The target was a gastropod protein containing a lipocalin/cytosolic fatty-acid binding domain. Its site comprised a helical stretch and neighbouring loops, and the binder was a 69-residue minibinder.

Target sequence: MSNGDQFLGHWKLASSENWDEYMKAAGVGLVTRKVANQLTSYEDWKREGDQWTLHISSTFKSKIVTFKMGEEFDEDTMDGRKVKSLVTLEGDKMVHKQKPTKEGELDSTVTREILDDGRLLVTFVAENKGLTAKRYFTSHKP

Starting binder sequence: DEEEDYAIISKFLGAAKARDSSLFKRYVRENARYLKRRGLLEYLKPIVKFFFENDQEELLKIIDEVEAQ

Predicted structure:
């Protein structure tokens, strides 16, 4: 708990809830959504001191996000938004706030937690749209 | 339009799910002009990389050939 070590490691997407609606609200086009839904995704988390690195990848697209807890940073989201991001540890959850830099774009909160069965749950809340999506990842050996 | 784009890409997804590299290749050649005009070639490589094993390299080369035309 507290220091976030439970999130470290390699994770493979197993299932999603309402992900198409979330992507649509983020402005992702029909073809991209349909292709992306057919391809699995991975999250790989590591830390060196107080610097965290998230590698999000699929055969379609990948990116690396590097940050320090509690320090705002610029992020280009996988769905194509340019946001101001802040990641904090809130109890046993990792809370990633993504504040839009363009009016009308998603104001998202992405929360990560480890479920009782060991899966990583990533919950996406589009605060300005009233939308919630969930993505479930299983521990994965590369 | 976007619906036709999806209909075309759906053919490729279907062939890939069936692991039918010959059909996938035929669809690339048959739809080359449309794929280039609509900017849809970018979707094909991720599909090939995810679904195909034995014929992956050949399919990627064919996509590159179409892109270069």
């Amino acid at each position: 708990m507290s220091n976030g070590d439970q999130f470290l490691g390699h994770w493979k997407l197993a299932s999603s809830e309402n992900w198409d609606e979330y992507m649509k609200a983020a402005g992702v086009g029909l073809v991209t959504r349909k292709v992306a839904n057919q391809l699995t995704s991975y999250e790989d988390w590591k830390r060196e001191g107080d610097q965290w690195t998230l590698h999000i990848s699929s055969t379609f697209k990948s990116k690396i996000v590097t940050f320090k807890m509690g320090e705002e940073f610029d992020e280009d989201t996988m769905d194509g938004r340019k946001v101001k991001s802040l990641v904090t540890l809130e109890g046993d959850k990792m809370v990633h706030k993504q504040k839009p830099t363009k009016e009308g774009e998603l104001d998202s909160t992405v929360t990560r937690e480890i479920l009782d069965d060991g899966r990583l749950l990533v919950t996406f809340v589009a605060e300005n749209k009233g939308l919630t999506a969930k993505r479930y990842f299983t521990s994965h050996k590369p | 339009d976007e619906e036709e784009d999806y209909a075309i890409i759906s053919k490729f997804l279907g062939a890939a799910k069936a692991r039918d590299s010959s059909l996938f290749k035929r669809y690339v050649r048959e739809n080359a002009r449309y794929l280039k005009r609509r900017g849809l070639l970018e979707y094909l490589k991720p599909i090939v990389k995810f679904f195909f094993e034995n014929d992956q390299e050949e399919l990627l080369k064919i996509i590159d050939e179409v892109e270069a035309q």

The target presented Leu30, Val31, Thr32, Lys34, Val35 and Gln38 on the helical stretch, and Leu39, Thr40, Thr59 and Phe60 on the loops. Binder helix 1 lay against the helical stretch, while helix 3 touched both parts. All structures and binding effects described here were computed, not measured. Each variant was made from, and compared with, the best design so far, called the reference.

Y6A was predicted to strengthen binding to the target. In binder helix 1, Tyr6 had rested against target Leu30 and Lys34, and alanine kept both contacts with just a methyl group. The aromatic ring was apparently unnecessary, although the contacts did not explain the gain. This variant became the reference.

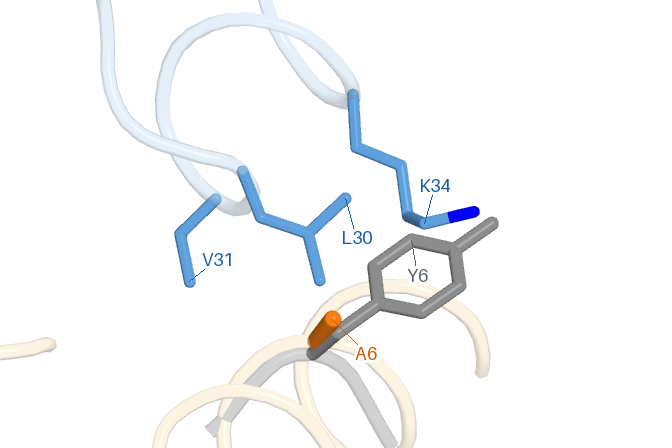
Y6A beside target Leu30, Val31 and Lys34, with the old side chain gray, the new one orange and target residues blue. Each close-up shows one of several predicted models, with close polar atoms joined by dashes; the text follows the consensus of the predictions, so the two can differ.

Here P46A lowered predicted binding. Pro46, in binder helix 3, lay against target Thr59 and Phe60 and hydrogen-bonded to Thr59 through its backbone. Alanine kept only the Phe60 contact, suggesting that in this setting the rigid ring helped seat the binder against the loop. The reference retained proline.

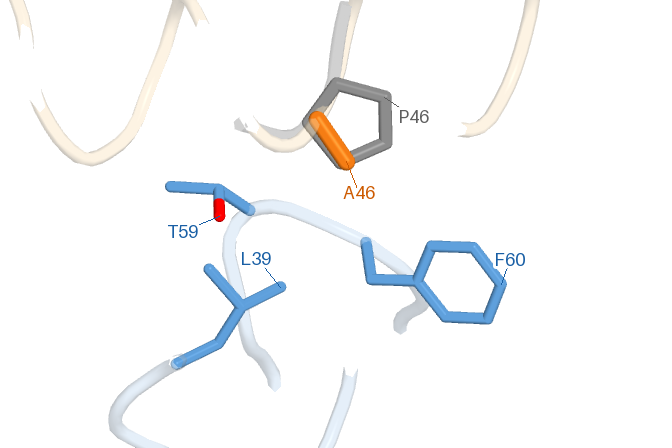
P46A beside target Leu39, Thr59 and Phe60.

With L13R, computed binding deteriorated sharply relative to the reference. Leu13 of binder helix 1 had nestled against target Lys34 and Gln38, but the variant could not be placed reliably on the target. A long, positively charged side chain may have been unwelcome beside the lysine. Leucine stayed.

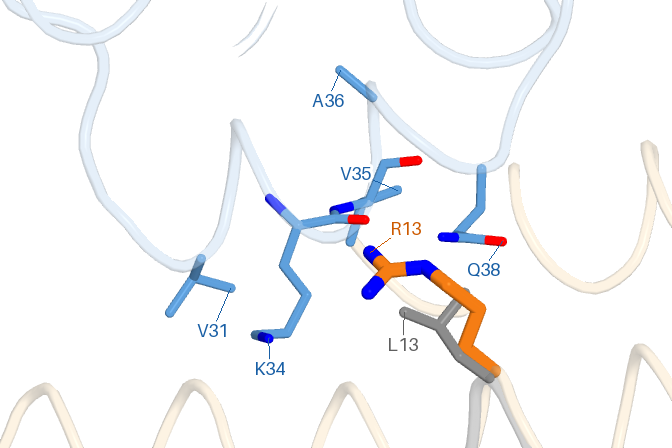
L13R laid onto the earlier design's pose, near target Lys34, Val35 and Gln38.

When evaluated, E3M+P46A+F50G helped predicted binding. Binder position 3, in helix 1, only grazed target Leu30 before and after. Ala46 lost its packing against target Thr59 but this time kept the backbone hydrogen bond, along with the Phe60 contact. In helix 3, Phe50 had covered target Leu39, Thr40 and Thr59, whereas glycine merely brushed Leu39 and Thr59. These sparser contacts did not explain the gain, and no single change could be credited. All three entered the reference, including one that had been unfavorable alone.

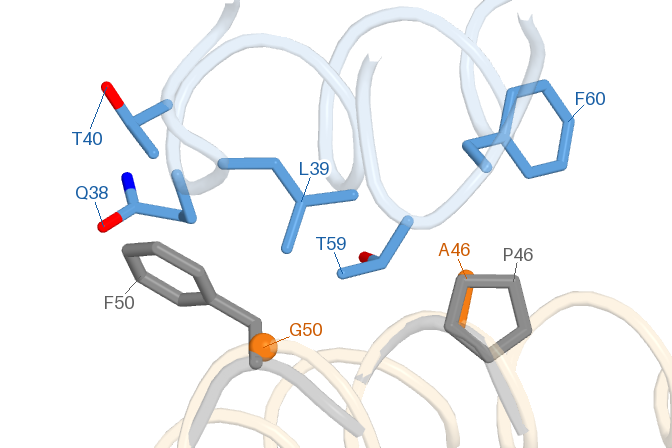
P46A+F50G beside target Leu39, Thr40, Thr59 and Phe60.

Under E2D+A46K+G50A, modelled binding was far worse. Glu2 of binder helix 1 had hydrogen-bonded to the backbone of target Leu30, and the shorter aspartate lost that bond. Lys46 bonded to the backbone of target Phe60 in place of the link to Thr59, while Ala50 settled against Thr59. Binder Leu13, Lys17 and Lys49 also lost packing contacts, so the disturbance involved both interface helices. The variant was discarded.

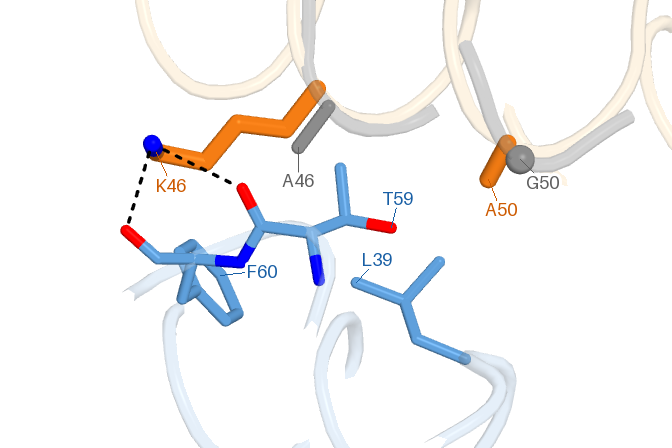
A46K+G50A beside target Leu39, Thr59 and Phe60.

G50Q strengthened predicted binding. Where the binder's glycine had scarcely reached the target, glutamine lay against Leu39 and hydrogen-bonded to both the backbone and side chain of Thr40. Binder Ala46 also gained packing against target Thr59. An amide can both donate and accept hydrogen bonds, which probably suited this polar part of the loop. The change joined the reference.

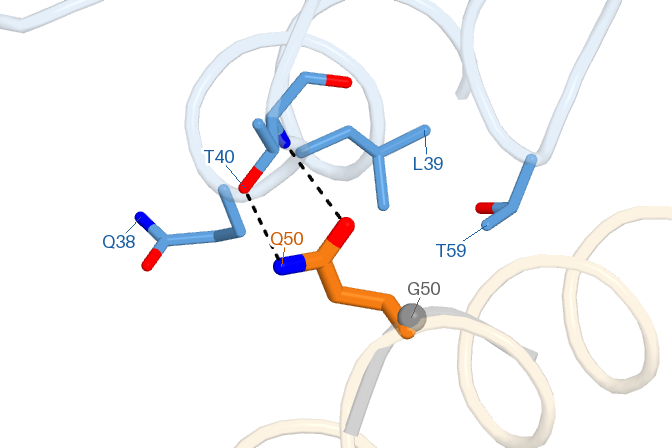
G50Q beside target Gln38, Leu39, Thr40 and Thr59.

Here K49R kept computed binding roughly steady. Lysine and arginine, both long and positively charged, each leaned from binder helix 3 onto target Thr59. The guanidinium group found no new partner, and the reference kept Lys49.

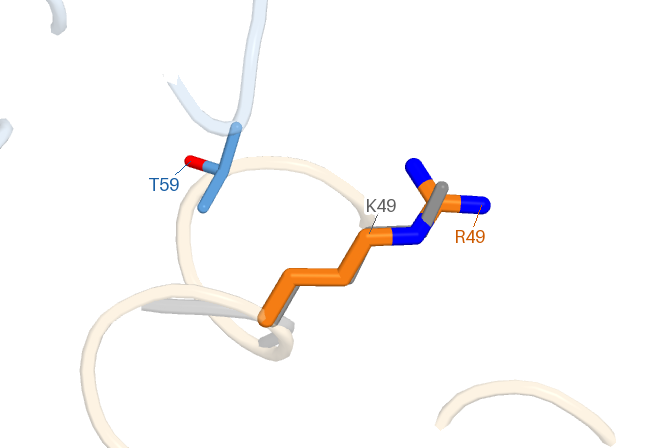
K49R beside target Thr59.

With A6L, predicted binding persisted essentially unchanged. Leucine touched target Leu30 and Lys34 as alanine had. Binder Ile9 gained contact with target Val31, while binder Glu2 lost its hydrogen bond to the Leu30 backbone, and these effects may have cancelled. Ala6 remained.

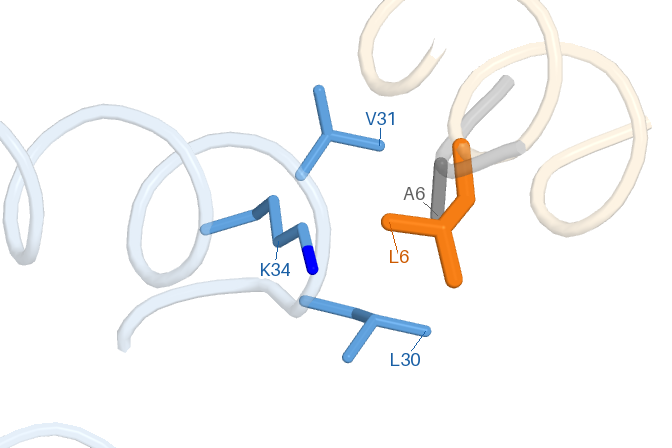
A6L beside target Leu30, Val31 and Lys34.

On evaluation, E42D+Y43V+F51V hurt predicted binding severely. In helix 3 of the reference, Glu42 skimmed target Phe60 and Phe51 rested on target Gln38. Tyr43 fitted against target Val31, Thr32, Val35 and Phe60 and hydrogen-bonded to Thr32. The variant had no dependable bound arrangement and was dropped. Loss of the tyrosine was a plausible cause, but it could not be separated from the other changes.

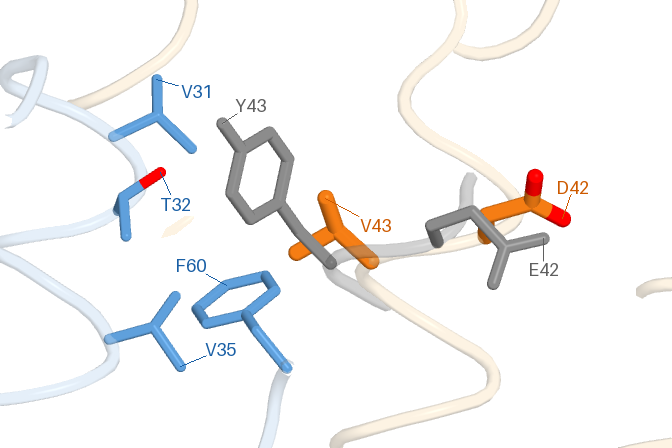
E42D+Y43V beside target Val31, Thr32, Val35 and Phe60.

Under L13E, binding was predicted to be worse. Glutamate preserved the contacts with target Lys34 and Gln38 and added a salt bridge to Lys34. Elsewhere, binder Ile9 and Glu42 gained packing, while Ala6 and Lys17 lost theirs against Lys34 and Gln38, respectively. The salt bridge may not have repaid the cost of stripping water from a carboxylate. With either charge faring poorly, the position seemed to prefer a nonpolar side chain, and Leu13 stayed.

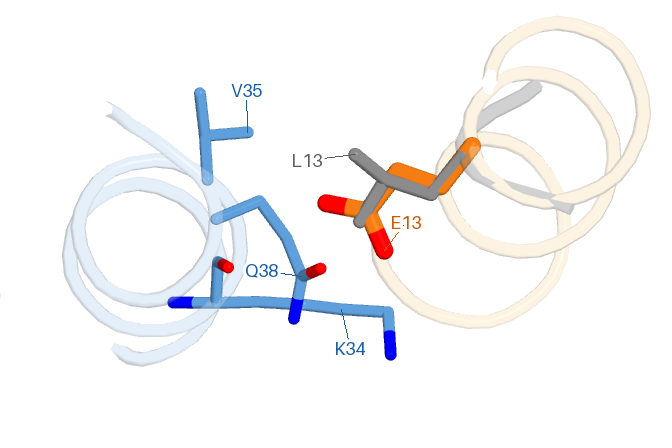
L13E beside target Lys34, Val35 and Gln38.

F51Q weakened modelled binding. The binder's phenyl ring had lain against target Gln38, which glutamine hardly reached. Binder Lys17 lost its hold on Gln38, and Gln50 exchanged its bond to the target Thr40 side chain for one to the Gln38 backbone. The ring therefore appeared to support neighbouring polar contacts, and it was retained.

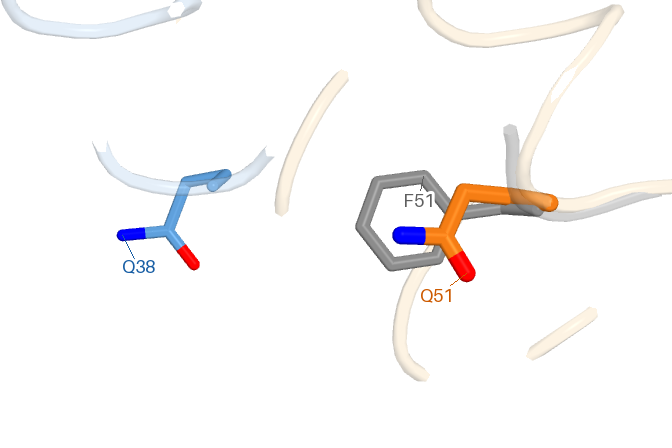
F51Q beside target Gln38.

Here A46T greatly lowered predicted binding. Threonine still touched target Thr59 and Phe60 and also reached Leu39, but its backbone no longer hydrogen-bonded to Thr59, which bonded to binder Gln50 instead. A β-branched residue, poorly suited to helices, may have disturbed the close fit against the loop despite the added contacts. Ala46 was kept.

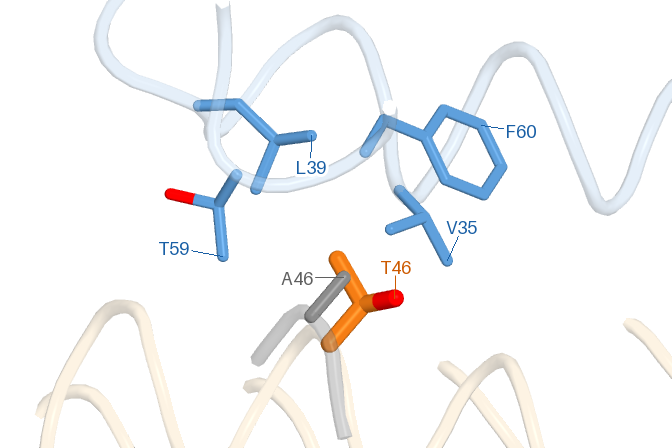
A46T beside target Val35, Leu39, Thr59 and Phe60.

With Q50M, computed binding deteriorated steeply. Methionine lay against target Leu39 and Thr40 but made none of glutamine's hydrogen bonds to Thr40. Because the two side chains are similar in size, the comparison suggested that the amide mattered more than filling the space. The binder kept Gln50.

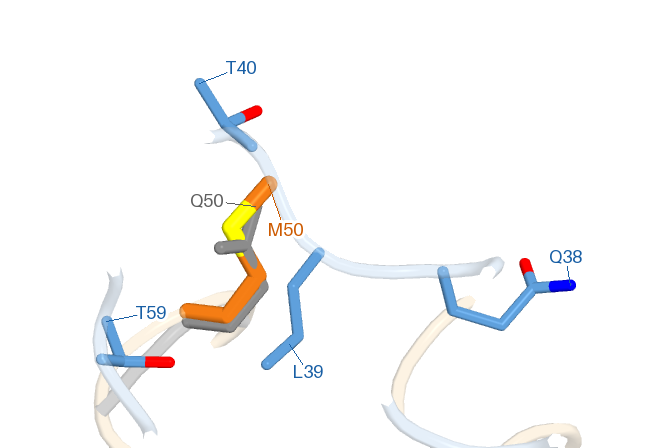
Q50M beside target Gln38, Leu39, Thr40 and Thr59.

When assessed, Y43F+Q50R+F51Y hurt predicted binding badly. Binder Phe43 preserved the ring's packing but lacked the hydroxyl that had bonded to target Thr32. Arg50 gave up target Thr40 for the backbone of Gln38, and Tyr51 also hydrogen-bonded to Gln38. Binder Ala46 lost its contacts with target Thr59, and Lys17 its packing on Gln38. The new bonds apparently did not replace the old, though no change could be blamed alone. None was adopted.

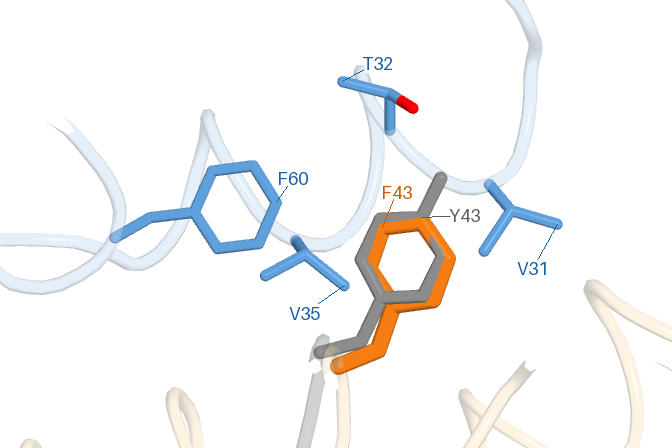
Y43F beside target Val31, Thr32, Val35 and Phe60.

Under E2G+A6M+A46Y, modelled binding was much worse. Binder Gly2 lost hold of target Leu30, while Met6 added a contact with Val31. Tyr46 kept the backbone bond to target Thr59 but packed only against Phe60, which binder Tyr43 no longer touched. The new ring may have displaced Tyr43, although the accompanying changes left the cause open. The reference stood.

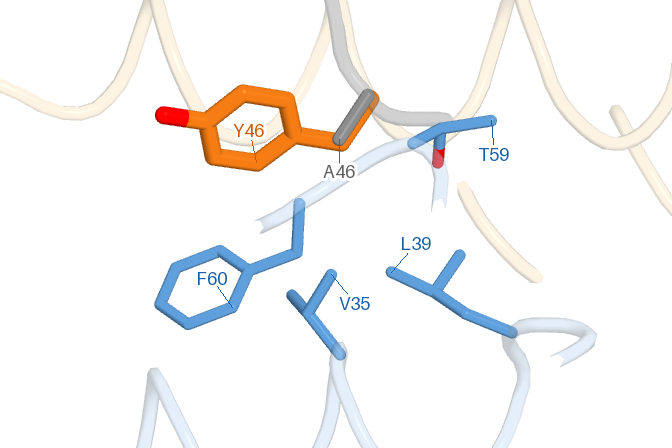
A46Y beside target Val35, Leu39, Thr59 and Phe60.

Y43M was predicted to weaken binding. Methionine still met target Val31, Thr32, Val35 and Phe60, and binder Ile9 gained contact with Val31, but the hydrogen bond to Thr32 disappeared. A flexible nonpolar chain seemed only a partial substitute for a ring bearing a hydroxyl, and Tyr43 remained.

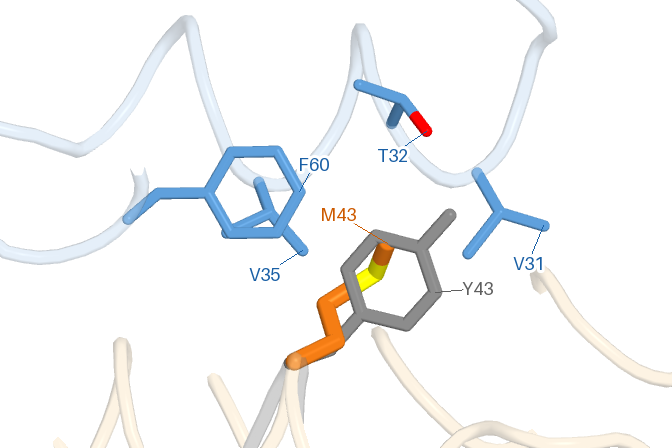
Y43M beside target Val31, Thr32, Val35 and Phe60.

The best design overall carried E3M+Y6A+P46A+F50Q relative to the start. It was predicted to bind far better than the starting binder, and its interface was modelled with confidence.

Final binder sequence: DEMEDAAIISKFLGAAKARDSSLFKRYVRENARYLKRRGLLEYLKAIVKQFFENDQEELLKIIDEVEAQ

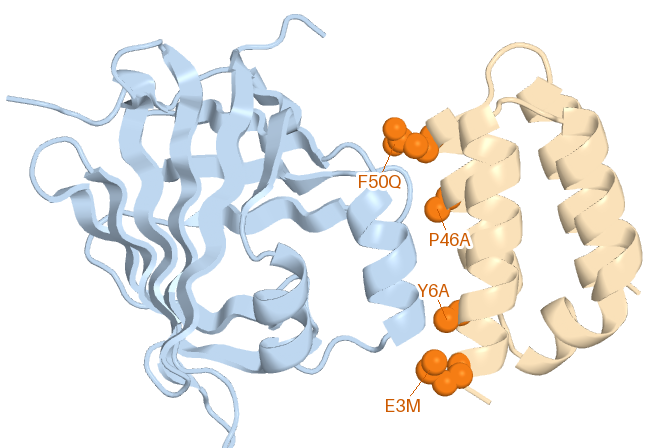
The whole final complex, with the target pale blue, the binder pale orange and the side chains of E3M+Y6A+P46A+F50Q as orange spheres.

The predictions favored a binder that combined nonpolar packing with well-placed hydrogen bonds. On helix 3, they favored tyrosine at 43, spanning target Val31, Val35 and Phe60 while bonding to Thr32; glutamine at 50, pairing its amide with target Thr40; and phenylalanine at 51, against target Gln38. Position 46 did best with a compact residue that preserved the backbone bond to target Thr59, with alanine's success depending on the surrounding sequence. Position 49 accepted lysine or arginine.

On helix 1, the predictions favored nonpolar leucine at 13 and alanine or leucine at 6. Glu2 and Lys17 supplied hydrogen bonds to target Leu30 and Gln38, although neither was changed alone. The changes to avoid, by these predictions, were a charge of either sign at 13, threonine at 46, a polar amide in place of the ring at 51, and replacements at 43 or 50 that kept the packing but gave up the hydrogen bonds.